# Interface variants of a minibinder against the global nitrogen regulator

The starting design is a helical minibinder of 76 residues, modelled against the global nitrogen regulator of Synechococcus elongatus. It meets the target through its third and fourth helices and the loop between them. All structures and binding outcomes here are computed, not measured.

Target sequence: MLANENSLLTMFRELGSGKLPLQIEQFERGKTIFFPGDPAERVYLLVKGAVKLSRVYESGEEITVALLRENSVFGVLSLLTGQRSDRFYHAVAFTPVQLFSVPIEFMQKALIERPELANVMLQGLSSRILQTEMMIETLAHRDMGSRLVSFLLILCRDFGIPSPDGITIDLKLSHQAIAEAIGSTRVTVTRLLGDLRESKLIAIHKKRITVFNPVALSQQFS

Starting binder sequence: SEFDRKLRRAVREAEKRFNAKEGITEEDKERVREALKDPGYQERLREVFRKAQLLGFNEAQIVETILKEFKEFLAQ

Modelled complex:
């Protein structure tokens, strides 16, 4: 059950055609969009690319909490509470990204003036909640093989495109990036991906993973 | 039911795409068509559809998964 992504993008573009101060922002891969502790003054729509949200702890440990696809809205916590707050997450361009951004007070006014926008935003938030719940299930697995499989299936859902052999996750994924997402190590991820290849469940080409049969992959741990 | 209607739509779309694929013989098409009439295979596809829905896949991703099932059936 995915939000209607075209509706969110269309509505943001309609907001921009008025006098609403919509900004277009671009970030290269690896660049920070906002740091934890930054003032939360803008709401963002991801137009192109992927964004990683993570939490950084005092230990220096960084845990990936979301990998956002196109048409995701983020930076919304202040919007929902009506309070100015500091950013809770580190937001980083996982690929080259293009964003629309809008000051929170103008988005709040727009939500009051255009109730249909609120419905579209709720659909987007529901999609984010689903991804978060699936990530919680992923991290609940104590076996790292189960975590990896669960994570790859989330990526098929959110970034998967049809290919001749199955579903290709349309992201260049380093083994370190995967390890950060599932709370593992690069070495463990490398071994587990090798096991999945030997089992003929996935292929890897130029850092893109193709899942041959997602239902078969899911059955590894049911 | 709504589940059954969506399942039939997905299977019809998958068969349409399967039949249009290059390299698929008339024998291949007939084998899949006959399999789709078999109650055991129907139950298999029902299970595949349900699991794909639980994974949160959209219609296109579900159709791709069913296409893979057809290919695996032919390989047996």

From helix 3, binder K51 rests on target V215, and binder L55 lies against target L153 and S218. The binder's loop residue F57 nestles among target C156, R157, I167 and P214. On helix 4, binder Q61 hydrogen-bonds to the backbone of target C156 and R157 and touches I167. Further along, binder E64 meets target P162, and binder K68 lies across target F212 and N213. Binder E69 and E72 hydrogen-bond to target N213, and binder K71 to the backbone of target P164.

Every swap is made in the binder, and each trial is compared with its parent, the best design up to that point.

## Trial 1: N19→D

Next to the parent, the N19→D variant is predicted to bind the target about equally well. Position 19 is on helix 1, where neither asparagine nor aspartate keeps any contact with the target, which probably explains why the added charge matters little. Elsewhere, binder K71 loses its hydrogen bond to the backbone of target P164 at no evident cost. The parent is retained.

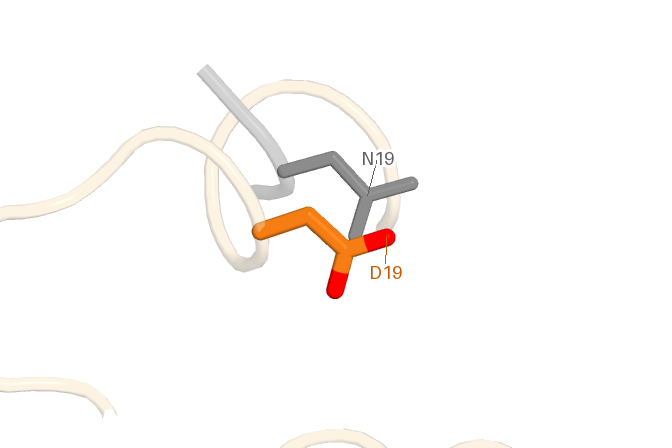
N19→D, with the old side chain in gray and the new one in orange; target residues, blue in the close-ups, are too distant to appear here. Each close-up shows one of several predicted models, with close polar atoms joined by dashes; the discussion ignores those that don't recur across predictions.

## Trial 2: L55→E

Here L55→E is examined, and predicted binding is diminished by it. Leucine on helix 3 lies against target L153 and S218, whereas the glutamate variant cannot be placed reliably on the target. A likely reason is that a carboxylate gives up its surrounding water for little return beside a nonpolar residue such as L153. The swap is dropped.

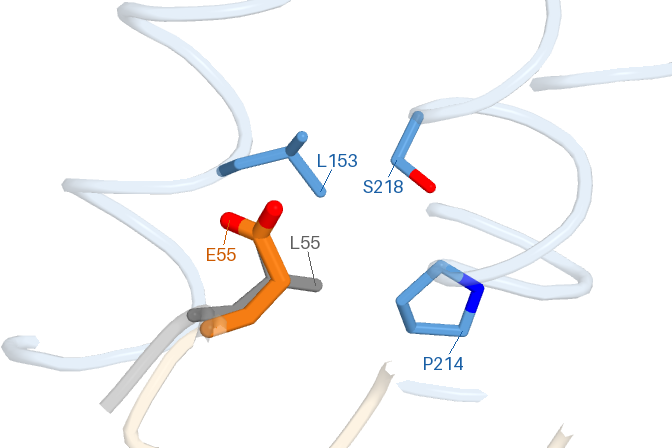
L55→E beside target L153, P214 and S218.

## Trial 3: L55→F

Applied to this binder, L55→F is predicted to be beneficial for binding. Phenylalanine keeps leucine's contacts with target L153 and S218 and also reaches P214 and V215. The broad ring appears to cover this largely nonpolar helical surface more completely than the smaller, branched side chain does. This variant becomes the parent.

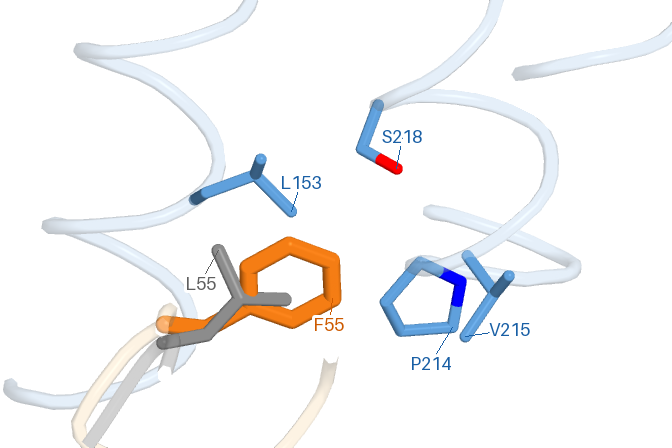
L55→F with target L153, P214, V215 and S218.

## Trial 4: F55→K

The thing to know about F55→K is that it greatly weakens the modelled interaction. The ring that covers target L153, P214, V215 and S218 is gone, and no dependable bound arrangement emerges for lysine. Since glutamate also fares badly here, the site seems to disfavor charge of either sign. F55 stays.

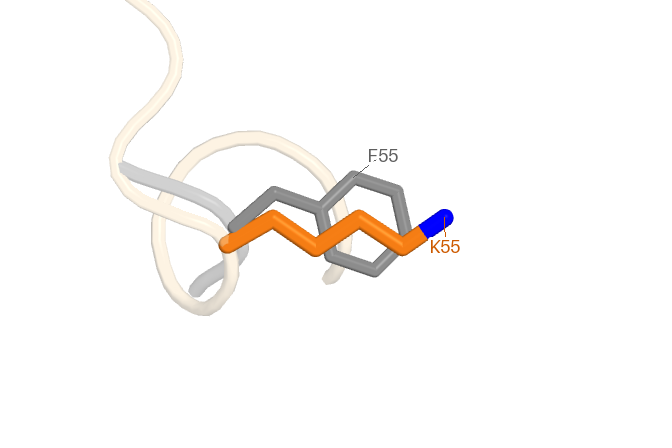
F55→K, with the old binder superimposed on the new pose and no target residue near enough to draw.

## Trial 5: G56→E

The G56→E variant is assessed here, and its computed binding is weaker than the parent's. Glycine, in the loop between helices 3 and 4, only grazes target R157. Glutamate reaches target L130 and M134 and makes a backbone hydrogen bond to R157, while binder E72 settles against target N213. These gains do not explain the result. The loop may need glycine's backbone freedom, or a polar side chain may sit poorly against leucine and methionine. G56 is kept.

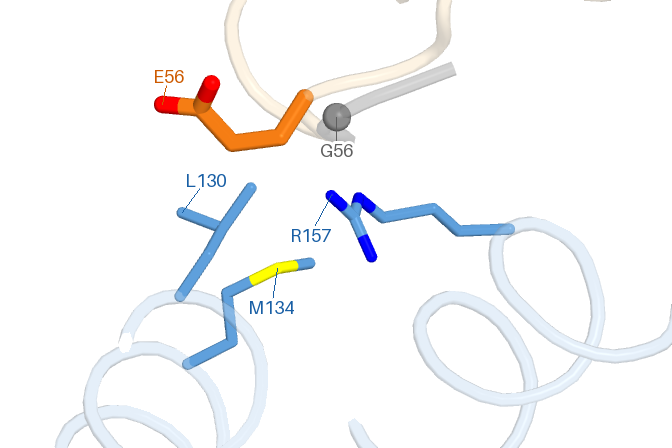
G56→E near target L130, M134 and R157.

## Trial 6: F73→Y

Compared with the parent, the F73→Y variant is expected to bind about as well. Although position 73 belongs to helix 4, which supplies much of the interface, neither ring has a lasting contact with the target. The added hydroxyl presumably has nothing there to engage. The swap is not carried forward.

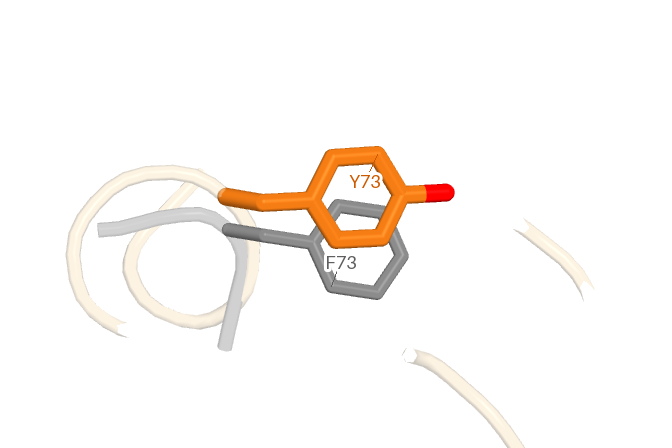
F73→Y, with no target residue within drawing distance.

## Trial 7: K71→M

This trial examines K71→M, and predicted binding is essentially unaffected by it. In the parent, this helix 4 lysine only brushes target P164. Methionine makes no persistent contact, while binder E64 gains one with target I167. Position 71 appears to contribute little in this setting, and the parent stands.

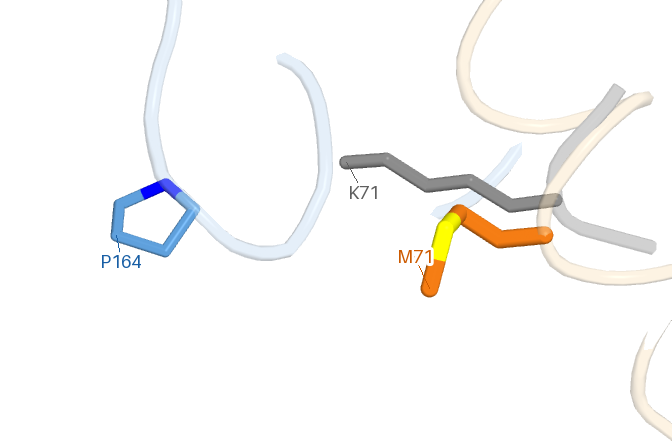
K71→M alongside target P164.

## Trial 8: K51→R and G56→Q

Applied together, K51→R and G56→Q are predicted to be detrimental to binding, though with some doubt. On helix 3, arginine keeps lysine's contact with target V215, extends to Q219 and hydrogen-bonds to S218. In the loop, glutamine lies against target L130, M134 and R157 and makes a backbone hydrogen bond to R157, which glycine scarcely reaches. Binder K71 also gains a salt bridge with target D165, and binder E72 leans on target N213.

Again, the added contacts do not account for the outcome. Loss of the loop glycine would be consistent with trial 5, but neither swap is isolated here. Both are set aside.

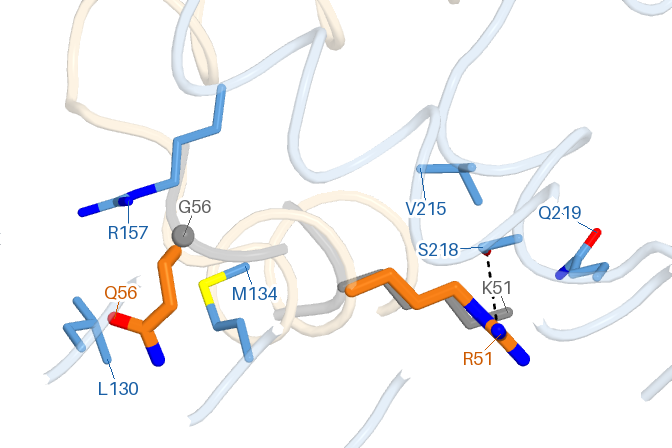
K51→R and G56→Q with target L130, M134, R157, V215, S218 and Q219.

## Trial 9: K68→Q

The main point about K68→Q is that it greatly strengthens the predicted interaction. In the parent, this helix 4 lysine rests on target N213, whereas glutamine sits against G166 in a different target loop. Contacts also form along the helix, from binder E64, T65 and E72 to target I167, P214 and N213, respectively. A shorter, uncharged side chain plausibly lets helix 4 seat more closely, although the effects of size and charge cannot be separated. This variant, carrying F55 and Q68, becomes the parent.

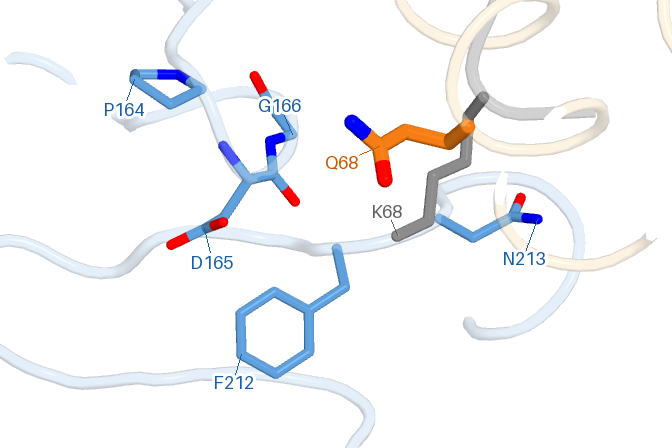
K68→Q among target P164, D165, G166, F212 and N213.

## Trial 10: F55→Y and A60→M

The variant assessed here combines F55→Y and A60→M, and its modelled binding is weaker than the parent's. Tyrosine preserves phenylalanine's contacts and adds a hydrogen bond to target S218. On helix 4, methionine presses against target P162, which alanine hardly reaches, and binder E64 loses its own contact with that proline. Target D165 gains a backbone hydrogen bond with binder Q68 and a salt bridge with binder K71. Crowding near P162 is a possible cause, but this trial alone cannot assign the loss to either swap. Neither is kept.

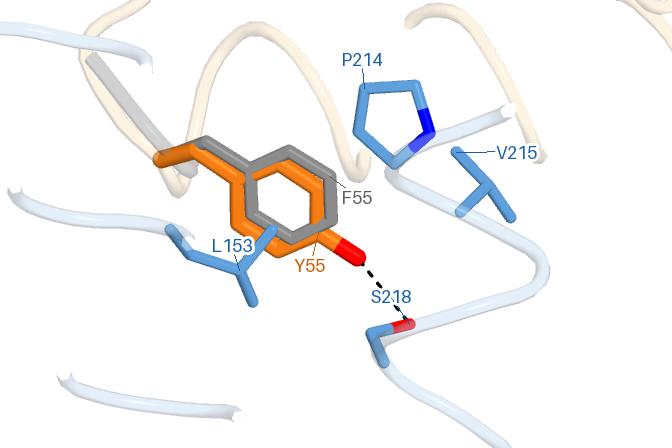
F55→Y against target L153, P214, V215 and S218.

## Trial 11: E27→A and E64→A

Next to the parent, the variant with E27→A and E64→A is predicted to bind better. Position 27, on helix 2, has no sustained target contact before or after. On helix 4, E64 spans target P162, G166 and I167, while alanine touches only P162. Binder Q68 gains contact with target F212 and a hydrogen bond to the backbone of D165. Binder K71 trades its hydrogen bond to the backbone of target P164 for a salt bridge with D165.

Removing a carboxylate from a mostly nonpolar patch may ease the fit. Location makes position 64 the likelier contributor, but the swaps are not tested apart, and both reduce the binder's negative charge. Both pass into the new parent.

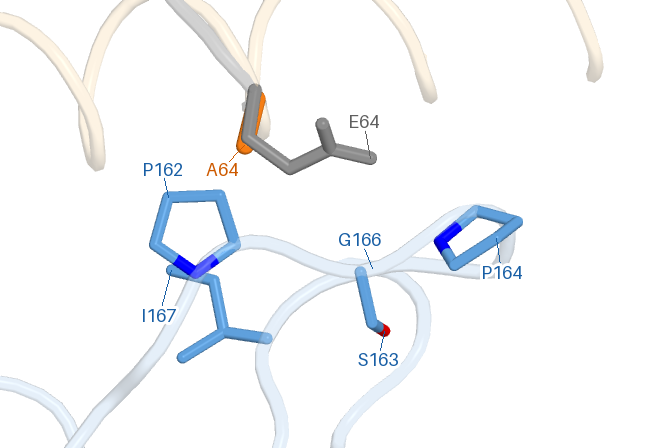
E64→A with target P162, S163, P164, G166 and I167.

## Trial 12: F55→Y

Here F55→Y is examined alone, and computed binding is about unchanged. Both rings cover target L153, P214, V215 and S218. Tyrosine's extra hydrogen bond to S218 may merely repay the cost of taking its hydroxyl out of water. Binder Q68 and K71 lose their hydrogen bond and salt bridge to target D165, and K71 returns to the backbone of target P164. The result casts suspicion on A60→M in trial 10, although the parents differ. F55 is retained.

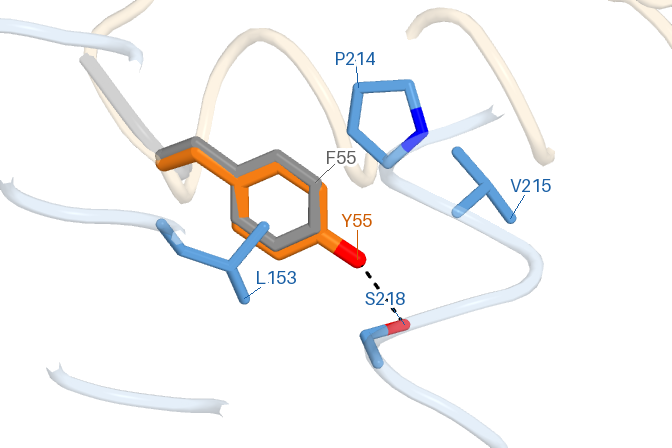
F55→Y shown with target L153, P214, V215 and S218.

## Trial 13: F55→L

In this binder, F55→L is predicted to be detrimental to binding. Leucine touches only target L153, giving up P214, V215 and S218. Helix 4 contacts change too: binder A64 leaves target P162, and binder Q68 loses target G166 and its hydrogen bond to D165. Binder T65 gains contact with target V215, and binder K71 bonds to the backbone of target P164. As in trial 3, the broader ring seems to fill the site better, so the parent stands.

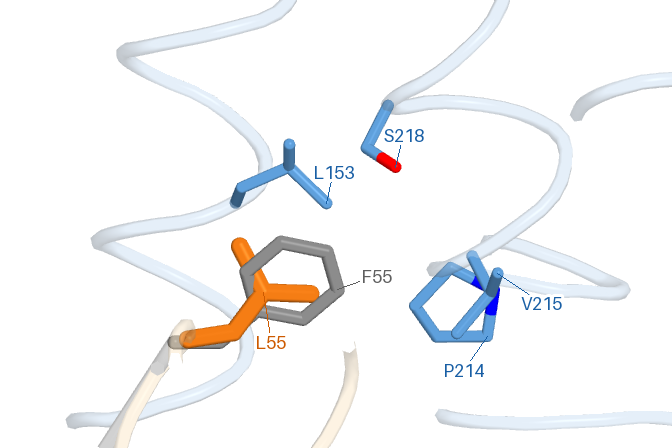
F55→L next to target L153, P214, V215 and S218.

## Trial 14: K51→T

The thing to note about K51→T is that it leaves the predicted interaction much as it is. Threonine, like lysine, rests on target V215, suggesting that this contact needs neither length nor positive charge. Binder T65 also meets target V215, and binder K71 gains a hydrogen bond to the backbone of target P164, without evident benefit. K51 stays.

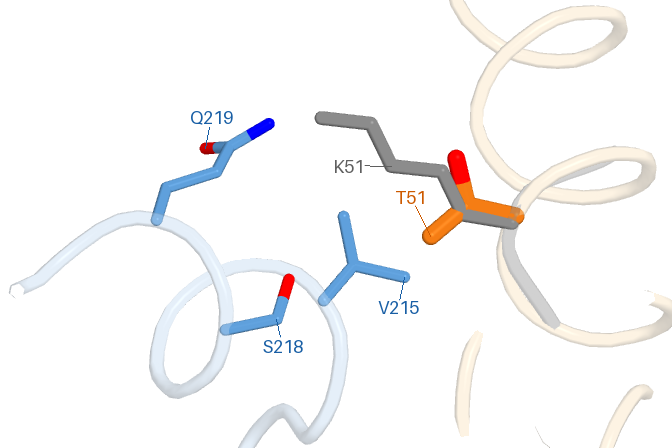
K51→T near target V215, S218 and Q219.

## The resulting design and what the target favors

The best design overall comes from trial 11. It carries E27→A, L55→F, E64→A and K68→Q, has a confidently modelled interface, and is predicted to bind far better than the starting design.

Final binder sequence: SEFDRKLRRAVREAEKRFNAKEGITEADKERVREALKDPGYQERLREVFRKAQLFGFNEAQIVATILQEFKEFLAQ

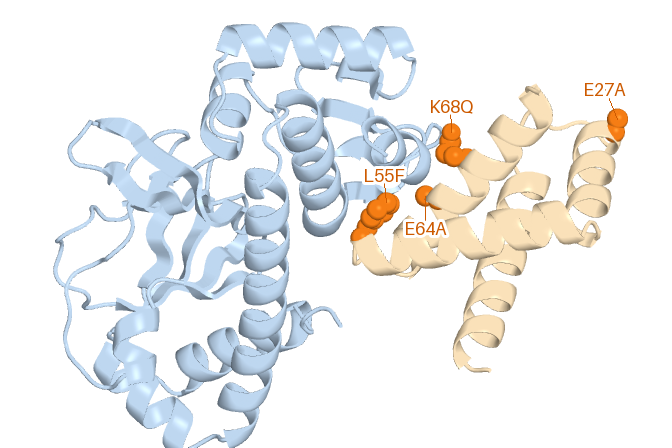
The whole final complex, with the target in pale blue, the binder in pale orange and side chains that differ from the start as orange spheres.

The predictions favor an aromatic ring at binder position 55, covering target L153, P214, V215 and S218. Phenylalanine and tyrosine are comparable there, and leucine is poorer. On helix 4, they strongly favor glutamine over lysine at position 68, where it meets the target loops bearing D165, G166, F212 and N213. Alanine at position 64 also appears suitable, though it is tested only together with E27→A.

Binder F57 supplies further nonpolar packing, Q61 hydrogen-bonds to the backbone of target C156, R157 and G160, and binder E69 and E72 bond to target N213. Binder V48 and T65 touch target V215 and P214, respectively. These binder positions are never varied, so their importance is inferred from structure alone. Positions 19, 51, 71 and 73 tolerate the single swaps tried.

The predictions argue against charge at binder position 55, against replacing G56 with a long polar side chain and, more tentatively, against bulk at position 60. They favor a close, chemically matched fit, and extra contacts alone do not ensure better predicted binding.